The target was the hybrid cluster-associated redox disulfide protein from Hyphomicrobiales, possibly a single domain of it.

Target sequence: MTDPCAVGPDMVLDDLMRTWPATIGVLIRYRMLCIGCPINAFHTVAEACAAHGVDEACFTADLIEAAVGGERADTG

Starting antibody Fv, numbered sequentially along each chain: VH: EVQLVESGGGLVQPGGSLRLSCAASGFTLKLRAIHWVRQAPGKGLEWVARIFSYTGHTRYADSVKGRFTISADTSKNTAYLQMNSLRAEDTAVYYCAREDYTSDTGIYGFAYWGQGTLVTVSS VL: DIQMTQSPSSLSASVGDRVTITCRASQDLDGLLALLLAWYQQKPGKAPKLLIYWASNLQSGVPSRFSGSGSGTDFTLTISSLQPEDFATYYCQQDDPTTITFGQGTKVEIK

Structure prediction before any mutation:
Amino acid sequence: MTDPCAVGPDMVLDDLMRTWPATIGVLIRYRMLCIGCPINAFHTVAEACAAHGVDEACFTADLIEAAVGGERADTG
Amino acid sequence: EVQLVESGGGLVQPGGSLRLSCAASGFTLKLRAIHWVRQAPGKGLEWVARIFSYTGHTRYADSVKGRFTISADTSKNTAYLQMNSLRAEDTAVYYCAREDYTSDTGIYGFAYWGQGTLVTVSS
Amino acid sequence: DIQMTQSPSSLSASVGDRVTITCRASQDLDGLLALLLAWYQQKPGKAPKLLIYWASNLQSGVPSRFSGSGSGTDFTLTISSLQPEDFATYYCQQDDPTTITFGQGTKVEIK
């Protein structure tokens, strides 16, 4: 139902992480979950990228990859 | 059973070209990141390139940018490494590896590797 | 880019010994590098084998004598009681947003 290709600039980070928990690792790599960061869970993808000077296209590609990979993970 | 099988290695002169293949089975290659990692004789591991075919997104090590191209043919479940302008320092065993994920926090490493294919660059 | 430096480069040990290998990162990801740190074992002529991911999580099928620890920029792999099949080269690895970097390796040899 929820398509990883729906990840886009208006998606709120909290919704993103709840929908695809595997994206948490991407936010960590991009330093978006540190204590005292200007980013909070109610920022959008676009706002987070602007605040951190991050290439939105690269960040979005990495989010989609994690979402796809997490949905296919072997949890057995 | 997940398997990765490299092929296409061989002897080539400096300045030459070679294309490596990584044939995947037991999973859909499009839905996983595929990496090339190389190891020069007697030396350590060096990451080379990656592709995630679902988005087409690629990354390269600085040592190979502009000379190597990673690609995939998802209909053949196969990734490729096109190597141009080869140098002696590119001599190595080339492995392909699959990046793995957990459903709860994400990427955790390379659990699956091929057996490697040897590339020798010498006059 | 984050550079990974392993020590020692090689060591000699006897079966039953406790062995510790270290990996030091040139910088940290705000205290989160542990979540991107893996350890591999490689035997001659073979592909690497994943042992530890996220600095301390044991990969399925890996014996419990292997453990990983560390934080910040300093990480260790410990083999609590070395076995004959553990003589190999060990690599640490990190995954930052731009590159993947391996340590230079630590060769564990029989004494």

All structures and effects of sequence changes described here were inferred by computation, and none was measured.

The first mutant had isoleucine in place of VH Thr105, a CDR-H3 residue whose backbone hydrogen-bonded to that of target Gly25. This variant showed better predicted binding and became the current lead. Isoleucine kept the same bond and added no steady contact, so the contacts left the gain unexplained.

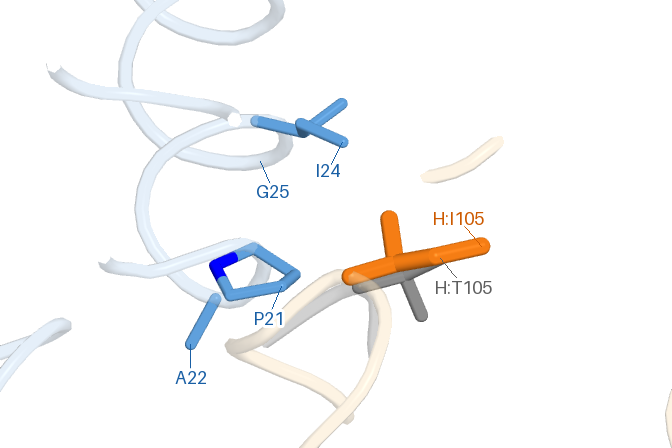
Isoleucine (orange) in place of VH Thr105 (gray), with target Pro21, Ala22, Ile24 and Gly25 in blue. Here and below, any dashes link polar atoms that lie close in one sampled model; only those that persist from model to model count as bonds in the text.

Tyrosine then went in place of VH Asp100, which had no steady hold on the target. In silico this looked like an upgrade, and the swap was kept. Tyr100 lay against target Asp74 and hydrogen-bonded to the Gly76 backbone, while VH Tyr101 gained backbone hydrogen bonds with Asp74. Removing a negative charge probably helped CDR-H3 settle against the target's acidic tail.

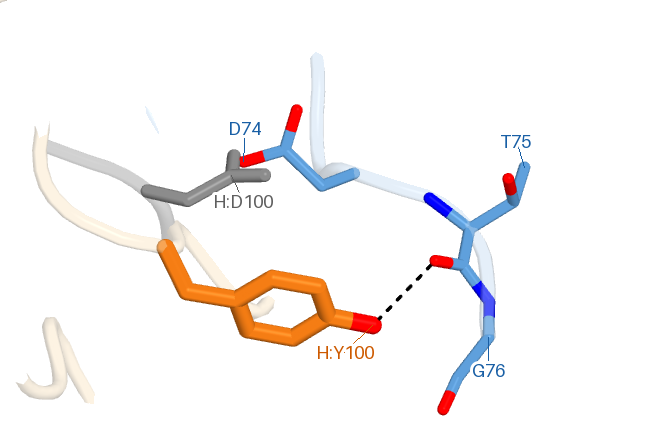
Tyrosine in place of VH Asp100, with target Asp74, Thr75 and Gly76.

The next mutant combined tyrosine in place of VH Leu31 with methionine in place of VH His57. In CDR-H1, the leucine had rested on target Val68 and Arg72; in CDR-H2, the histidine had touched Cys58 and Ala61. The pair improved predicted affinity, and both joined the current lead. Tyr31 kept the same partners, Met57 kept only Ala61, and VH Arg59 lost its hydrogen bond to target Tyr30. A ring may have covered Val68 and Arg72 better, but neither swap could be credited alone.

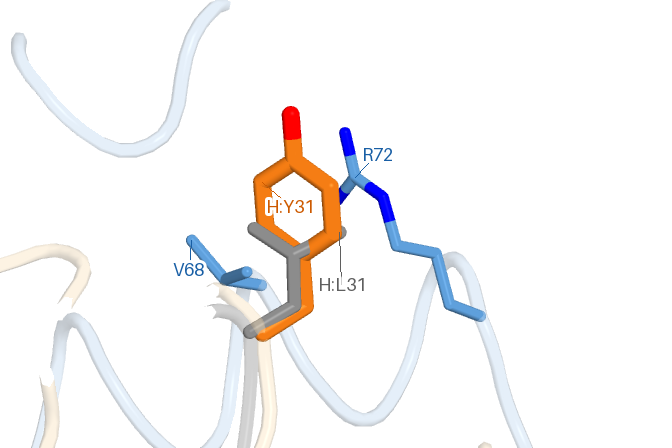
Tyrosine in place of VH Leu31, with target Val68 and Arg72.

Methionine in place of VH Tyr31, over target Val68 and Arg72, was paired with glycine in place of VH Asp104, which grazed Pro21 and Ala22. The variant showed poorer modelled binding and was dropped. Met31 retained both partners and Gly104 made a backbone hydrogen bond with Ala22. However, VH Tyr101 and Ile107 stopped packing on target Glu65, and VH Tyr100 lost a hydrogen bond it had by then formed with the Asp74 backbone. Glycine may have loosened CDR-H3, though losing the ring could also have mattered.

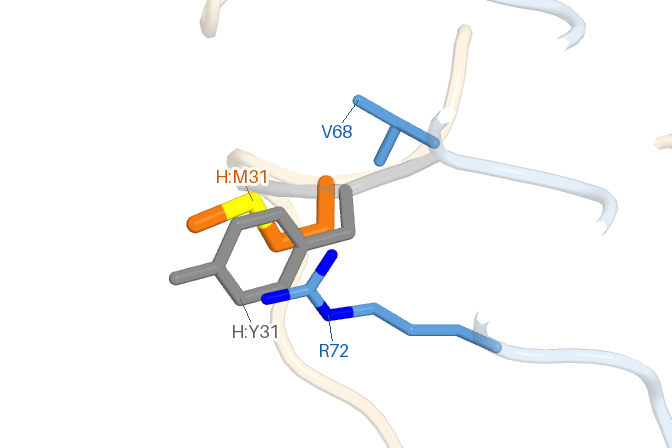
Methionine in place of VH Tyr31, with target Val68 and Arg72.

Glutamine was tried in place of VL Ser60, a CDR-L2 residue with no lasting target contact. Computationally it looked like a wash, and the current lead stood. Glutamine only brushed target Gly76, probably too peripheral a contact to matter.

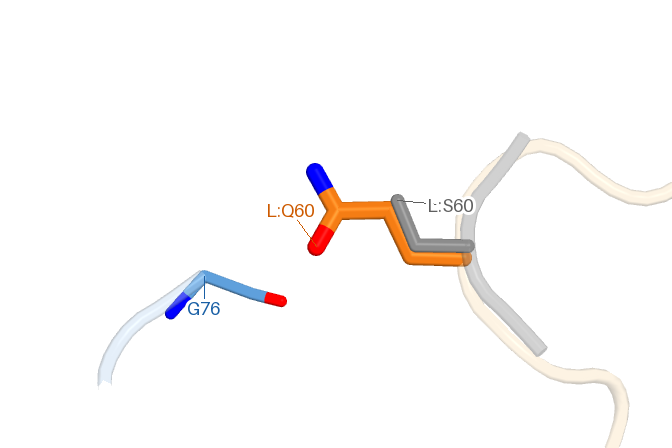
Glutamine in place of VL Ser60, with target Gly76.

Phenylalanine in place of VH Tyr31 removed the hydroxyl from the ring covering target Val68 and Arg72. Predicted affinity was conserved, and tyrosine stayed. Phenylalanine packed on both residues, suggesting that the hydroxyl contributed little.

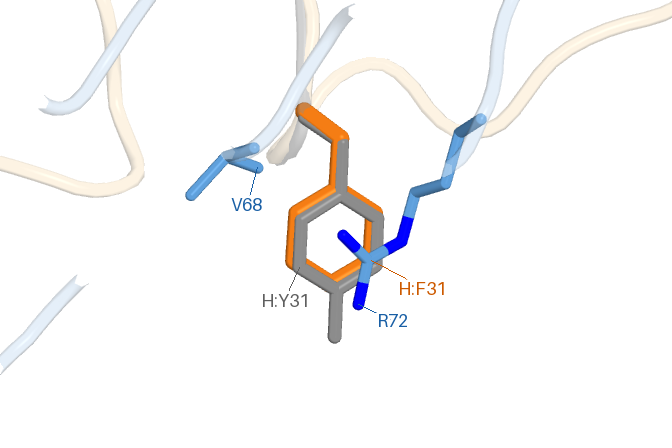
Phenylalanine in place of VH Tyr31, with target Val68 and Arg72.

Lysine went in place of VH Arg32, which hydrogen-bonded to the target's Arg72 backbone and formed a salt bridge with Asp74. The mutant showed unchanged predicted binding and was not adopted. Lysine kept the hydrogen bond and lay along Arg72 but lost the bridge, which seemed dispensable, perhaps because VH Arg98 also paired with Asp74.

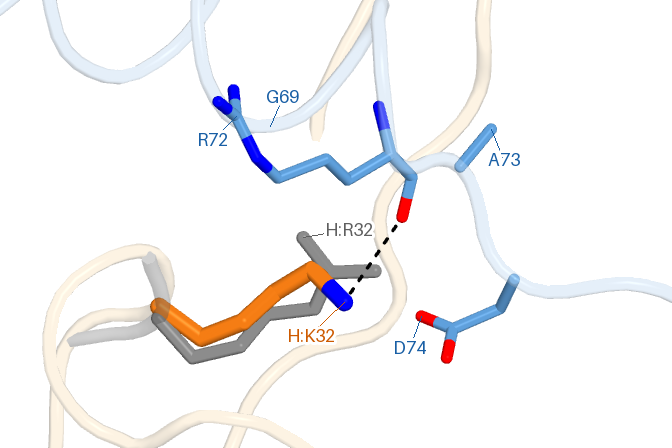
Lysine in place of VH Arg32, with target Gly69, Arg72, Ala73 and Asp74.

Valine in place of VL Asp28 came with serine in place of VL Asp95. These aspartates only skimmed target Arg31 and Arg29, respectively. The calculation made this look like an even trade, and neither swap was kept. Val28 had no steady contact, Ser95 still grazed Arg29, and VH Arg59 came near that like-charged residue. Neither acid appeared to be an anchor.

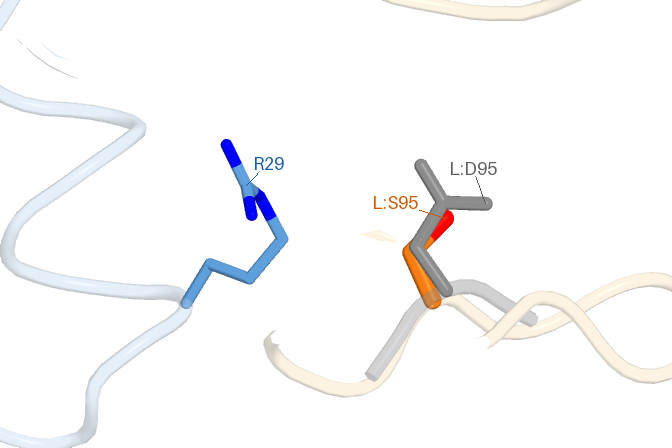
Serine in place of VL Asp95, with target Arg29.

Tyrosine in place of VH Arg98 altered the CDR-H3 residue that formed a salt bridge with target Asp74. Predicted affinity was compromised, so arginine remained. Tyrosine packed on Asp74 and hydrogen-bonded to it, and VH Ser103 gained a backbone bond to target Ala22, but VH Tyr100 lost its bond to the Asp74 backbone. A neutral donor was apparently a poor substitute for the positive charge.

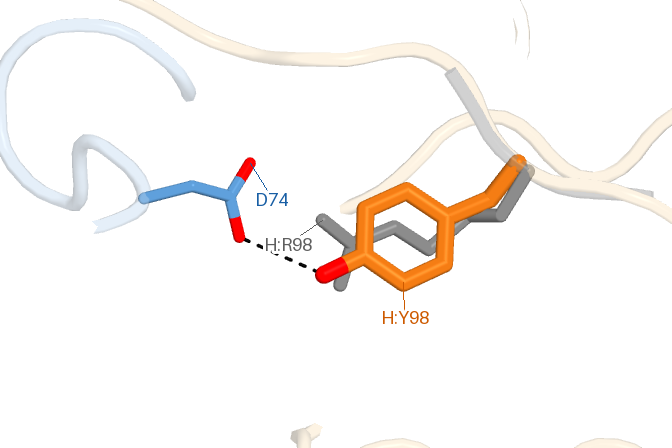
Tyrosine in place of VH Arg98, with target Asp74.

Tryptophan was put in place of VH Tyr112, which just reached target Asp74. This variant showed much the same computed binding and was set aside. The larger ring packed on Asp74, and VL Asp95 gained a salt bridge with target Arg29. Why the added contacts brought no benefit was unclear.

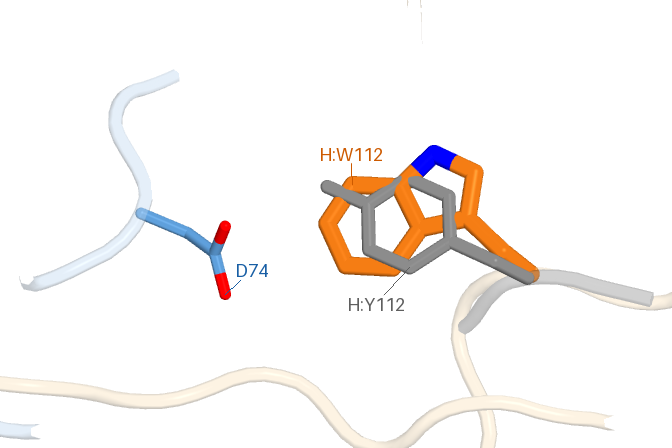
Tryptophan in place of VH Tyr112, with target Asp74.

In CDR-L1, serine in place of VL Asp30 accompanied phenylalanine in place of VL Leu36. The aspartate had brushed target Arg31, and the leucine had leaned on Arg29. In silico the pair looked neutral, leaving the current lead unchanged. Ser30 lost contact, while Phe36 spread across Gly25, Ile28 and Arg29. Leucine may already have supplied enough packing, unless the swaps offset each other.

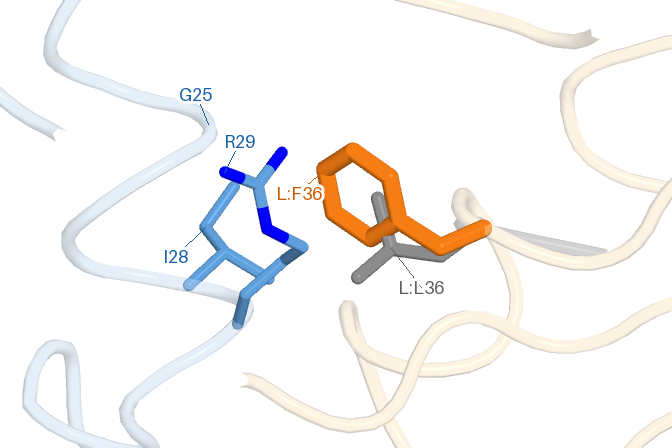
Phenylalanine in place of VL Leu36, with target Gly25, Ile28 and Arg29.

Arginine was tested in place of VH Tyr100, which packed on target Asp74 and hydrogen-bonded to the backbones of Asp74 and Gly76. Modelled affinity held steady, and tyrosine was retained. Arginine kept the packing without either bond. The earlier gain here therefore probably came from shedding the acid or reaching Asp74 with a longer side chain.

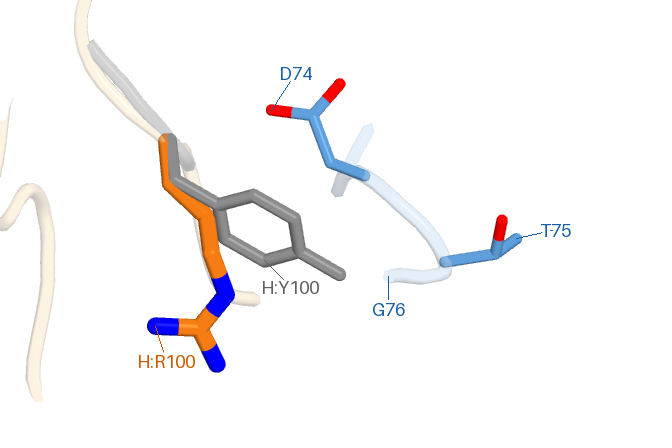
Arginine in place of VH Tyr100, with target Asp74, Thr75 and Gly76.

Tyrosine went in place of VH Ser103, which lightly touched target Pro21, Ala22, Gly70 and Ala73. The mutant showed similar predicted binding and was not carried forward. Tyr103 rested on Pro21 and made a backbone hydrogen bond with Ala22, suggesting that this edge accepted bulk without rewarding it.

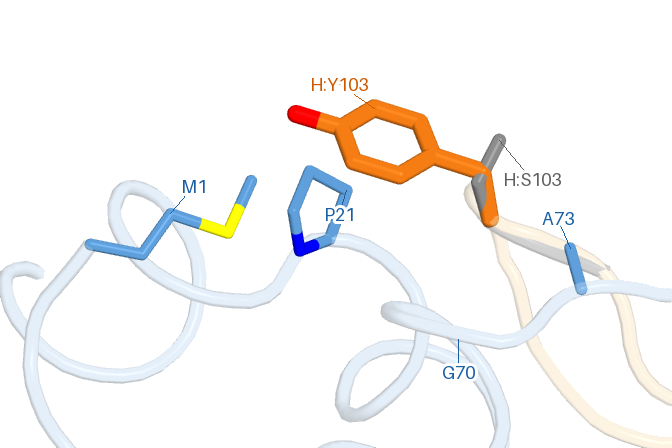
Tyrosine in place of VH Ser103, with target Met1, Pro21, Gly70 and Ala73.

Phenylalanine was tried in place of VL Leu32, which skirted target Ile28 and Leu33. By computation it looked like a draw, so leucine stayed. The ring packed against Ile28, Leu33 and Ile35, a sensible hydrophobic match whose lack of effect the contacts did not explain.

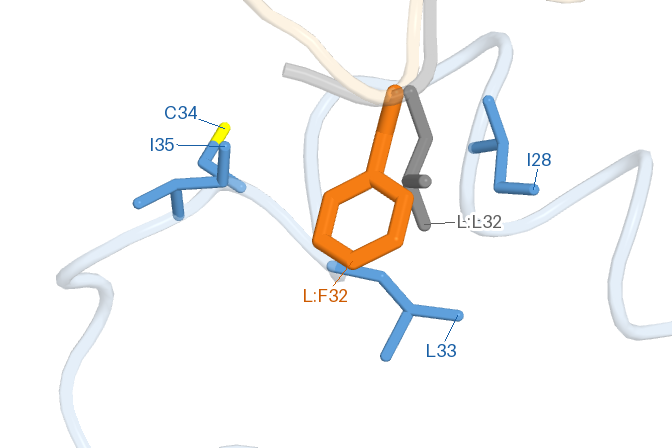
Phenylalanine in place of VL Leu32, with target Ile28, Leu33, Cys34 and Ile35.

Another mutant put arginine in place of VH Gly106, which grazed target Ala22, and valine in place of VL Leu32, beside Ile28 and Leu33. Together they lowered predicted affinity and were discarded. Val32 packed on Ile28, while Arg106 formed a salt bridge with Glu65 but approached the positive Arg29. VH Tyr101 lost its packing and hydrogen bond on Glu65, shifting toward Ala22 and Ala66, and VH Tyr100 lost its Asp74 backbone bond. Arginine plausibly crowded CDR-H3, although its effect was not isolated.

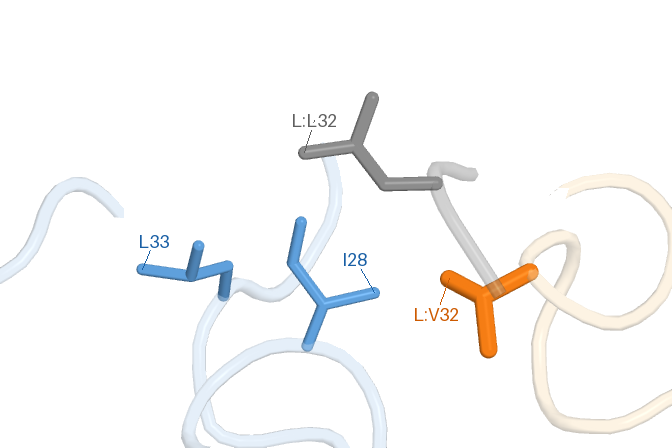
Valine in place of VL Leu32, with target Ile28 and Leu33.

Asparagine in place of VH Met57, which lay on target Ala61, was combined with alanine in place of VH Gly106, near Ala22. The variant showed weaker predicted binding and was not kept. Both new residues retained those contacts, yet VH Tyr100 and Tyr101 lost the same interactions as in the preceding mutant. This suggested that even a methyl group at position 106 disturbed the loop, though both mutants carried a second swap.

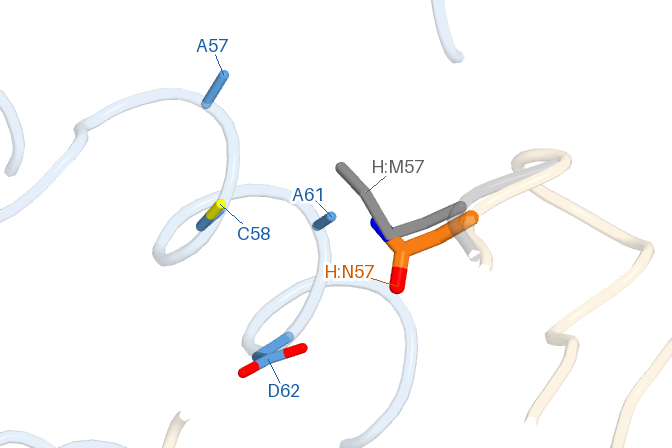
Asparagine in place of VH Met57, with target Ala57, Cys58, Ala61 and Asp62.

The best design overall carried VH Tyr31, Met57, Tyr100 and Ile105, with VL unchanged. It was predicted to bind far better than the starting antibody, through a confidently modelled interface.

Final design: VH: EVQLVESGGGLVQPGGSLRLSCAASGFTLKYRAIHWVRQAPGKGLEWVARIFSYTGMTRYADSVKGRFTISADTSKNTAYLQMNSLRAEDTAVYYCAREYYTSDIGIYGFAYWGQGTLVTVSS VL: DIQMTQSPSSLSASVGDRVTITCRASQDLDGLLALLLAWYQQKPGKAPKLLIYWASNLQSGVPSRFSGSGSGTDFTLTISSLQPEDFATYYCQQDDPTTITFGQGTKVEIK

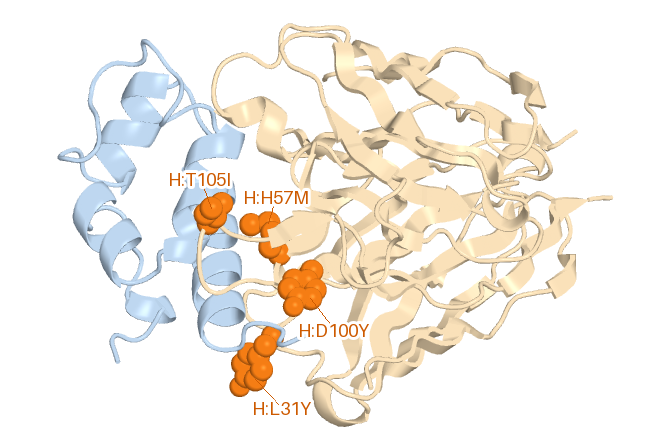
The final complex, with the target pale blue, the binder pale orange and side chains that differ from the start as orange spheres.

The predictions favored a binder that gripped the target's Ala61 to Gly69 helix and the tail beyond it, mainly through VH. The helix's nonpolar face took tyrosine or phenylalanine at VH 31, alongside VH Phe52, Tyr54 and Met57. Target Asp62, Glu65 and Asp74 were met by VH Arg59, Arg50 and Arg98, respectively. CDR-H3 fared best with tyrosine or arginine at 100, isoleucine at 105, and Tyr101 bridging Glu65 and Asp74. VL Leu33, Leu36 and Pro97 supplied nonpolar packing on target Arg29, and larger CDR-L1 side chains brought no predicted gain.

The predictions argued against an acid at VH 100 and against giving up the charge of VH Arg98. More tentatively, they favored leaving VH Asp104 and Gly106 alone, since every mutant that pulled VH Tyr101 off target Glu65 was predicted to bind less well, whatever contacts it added.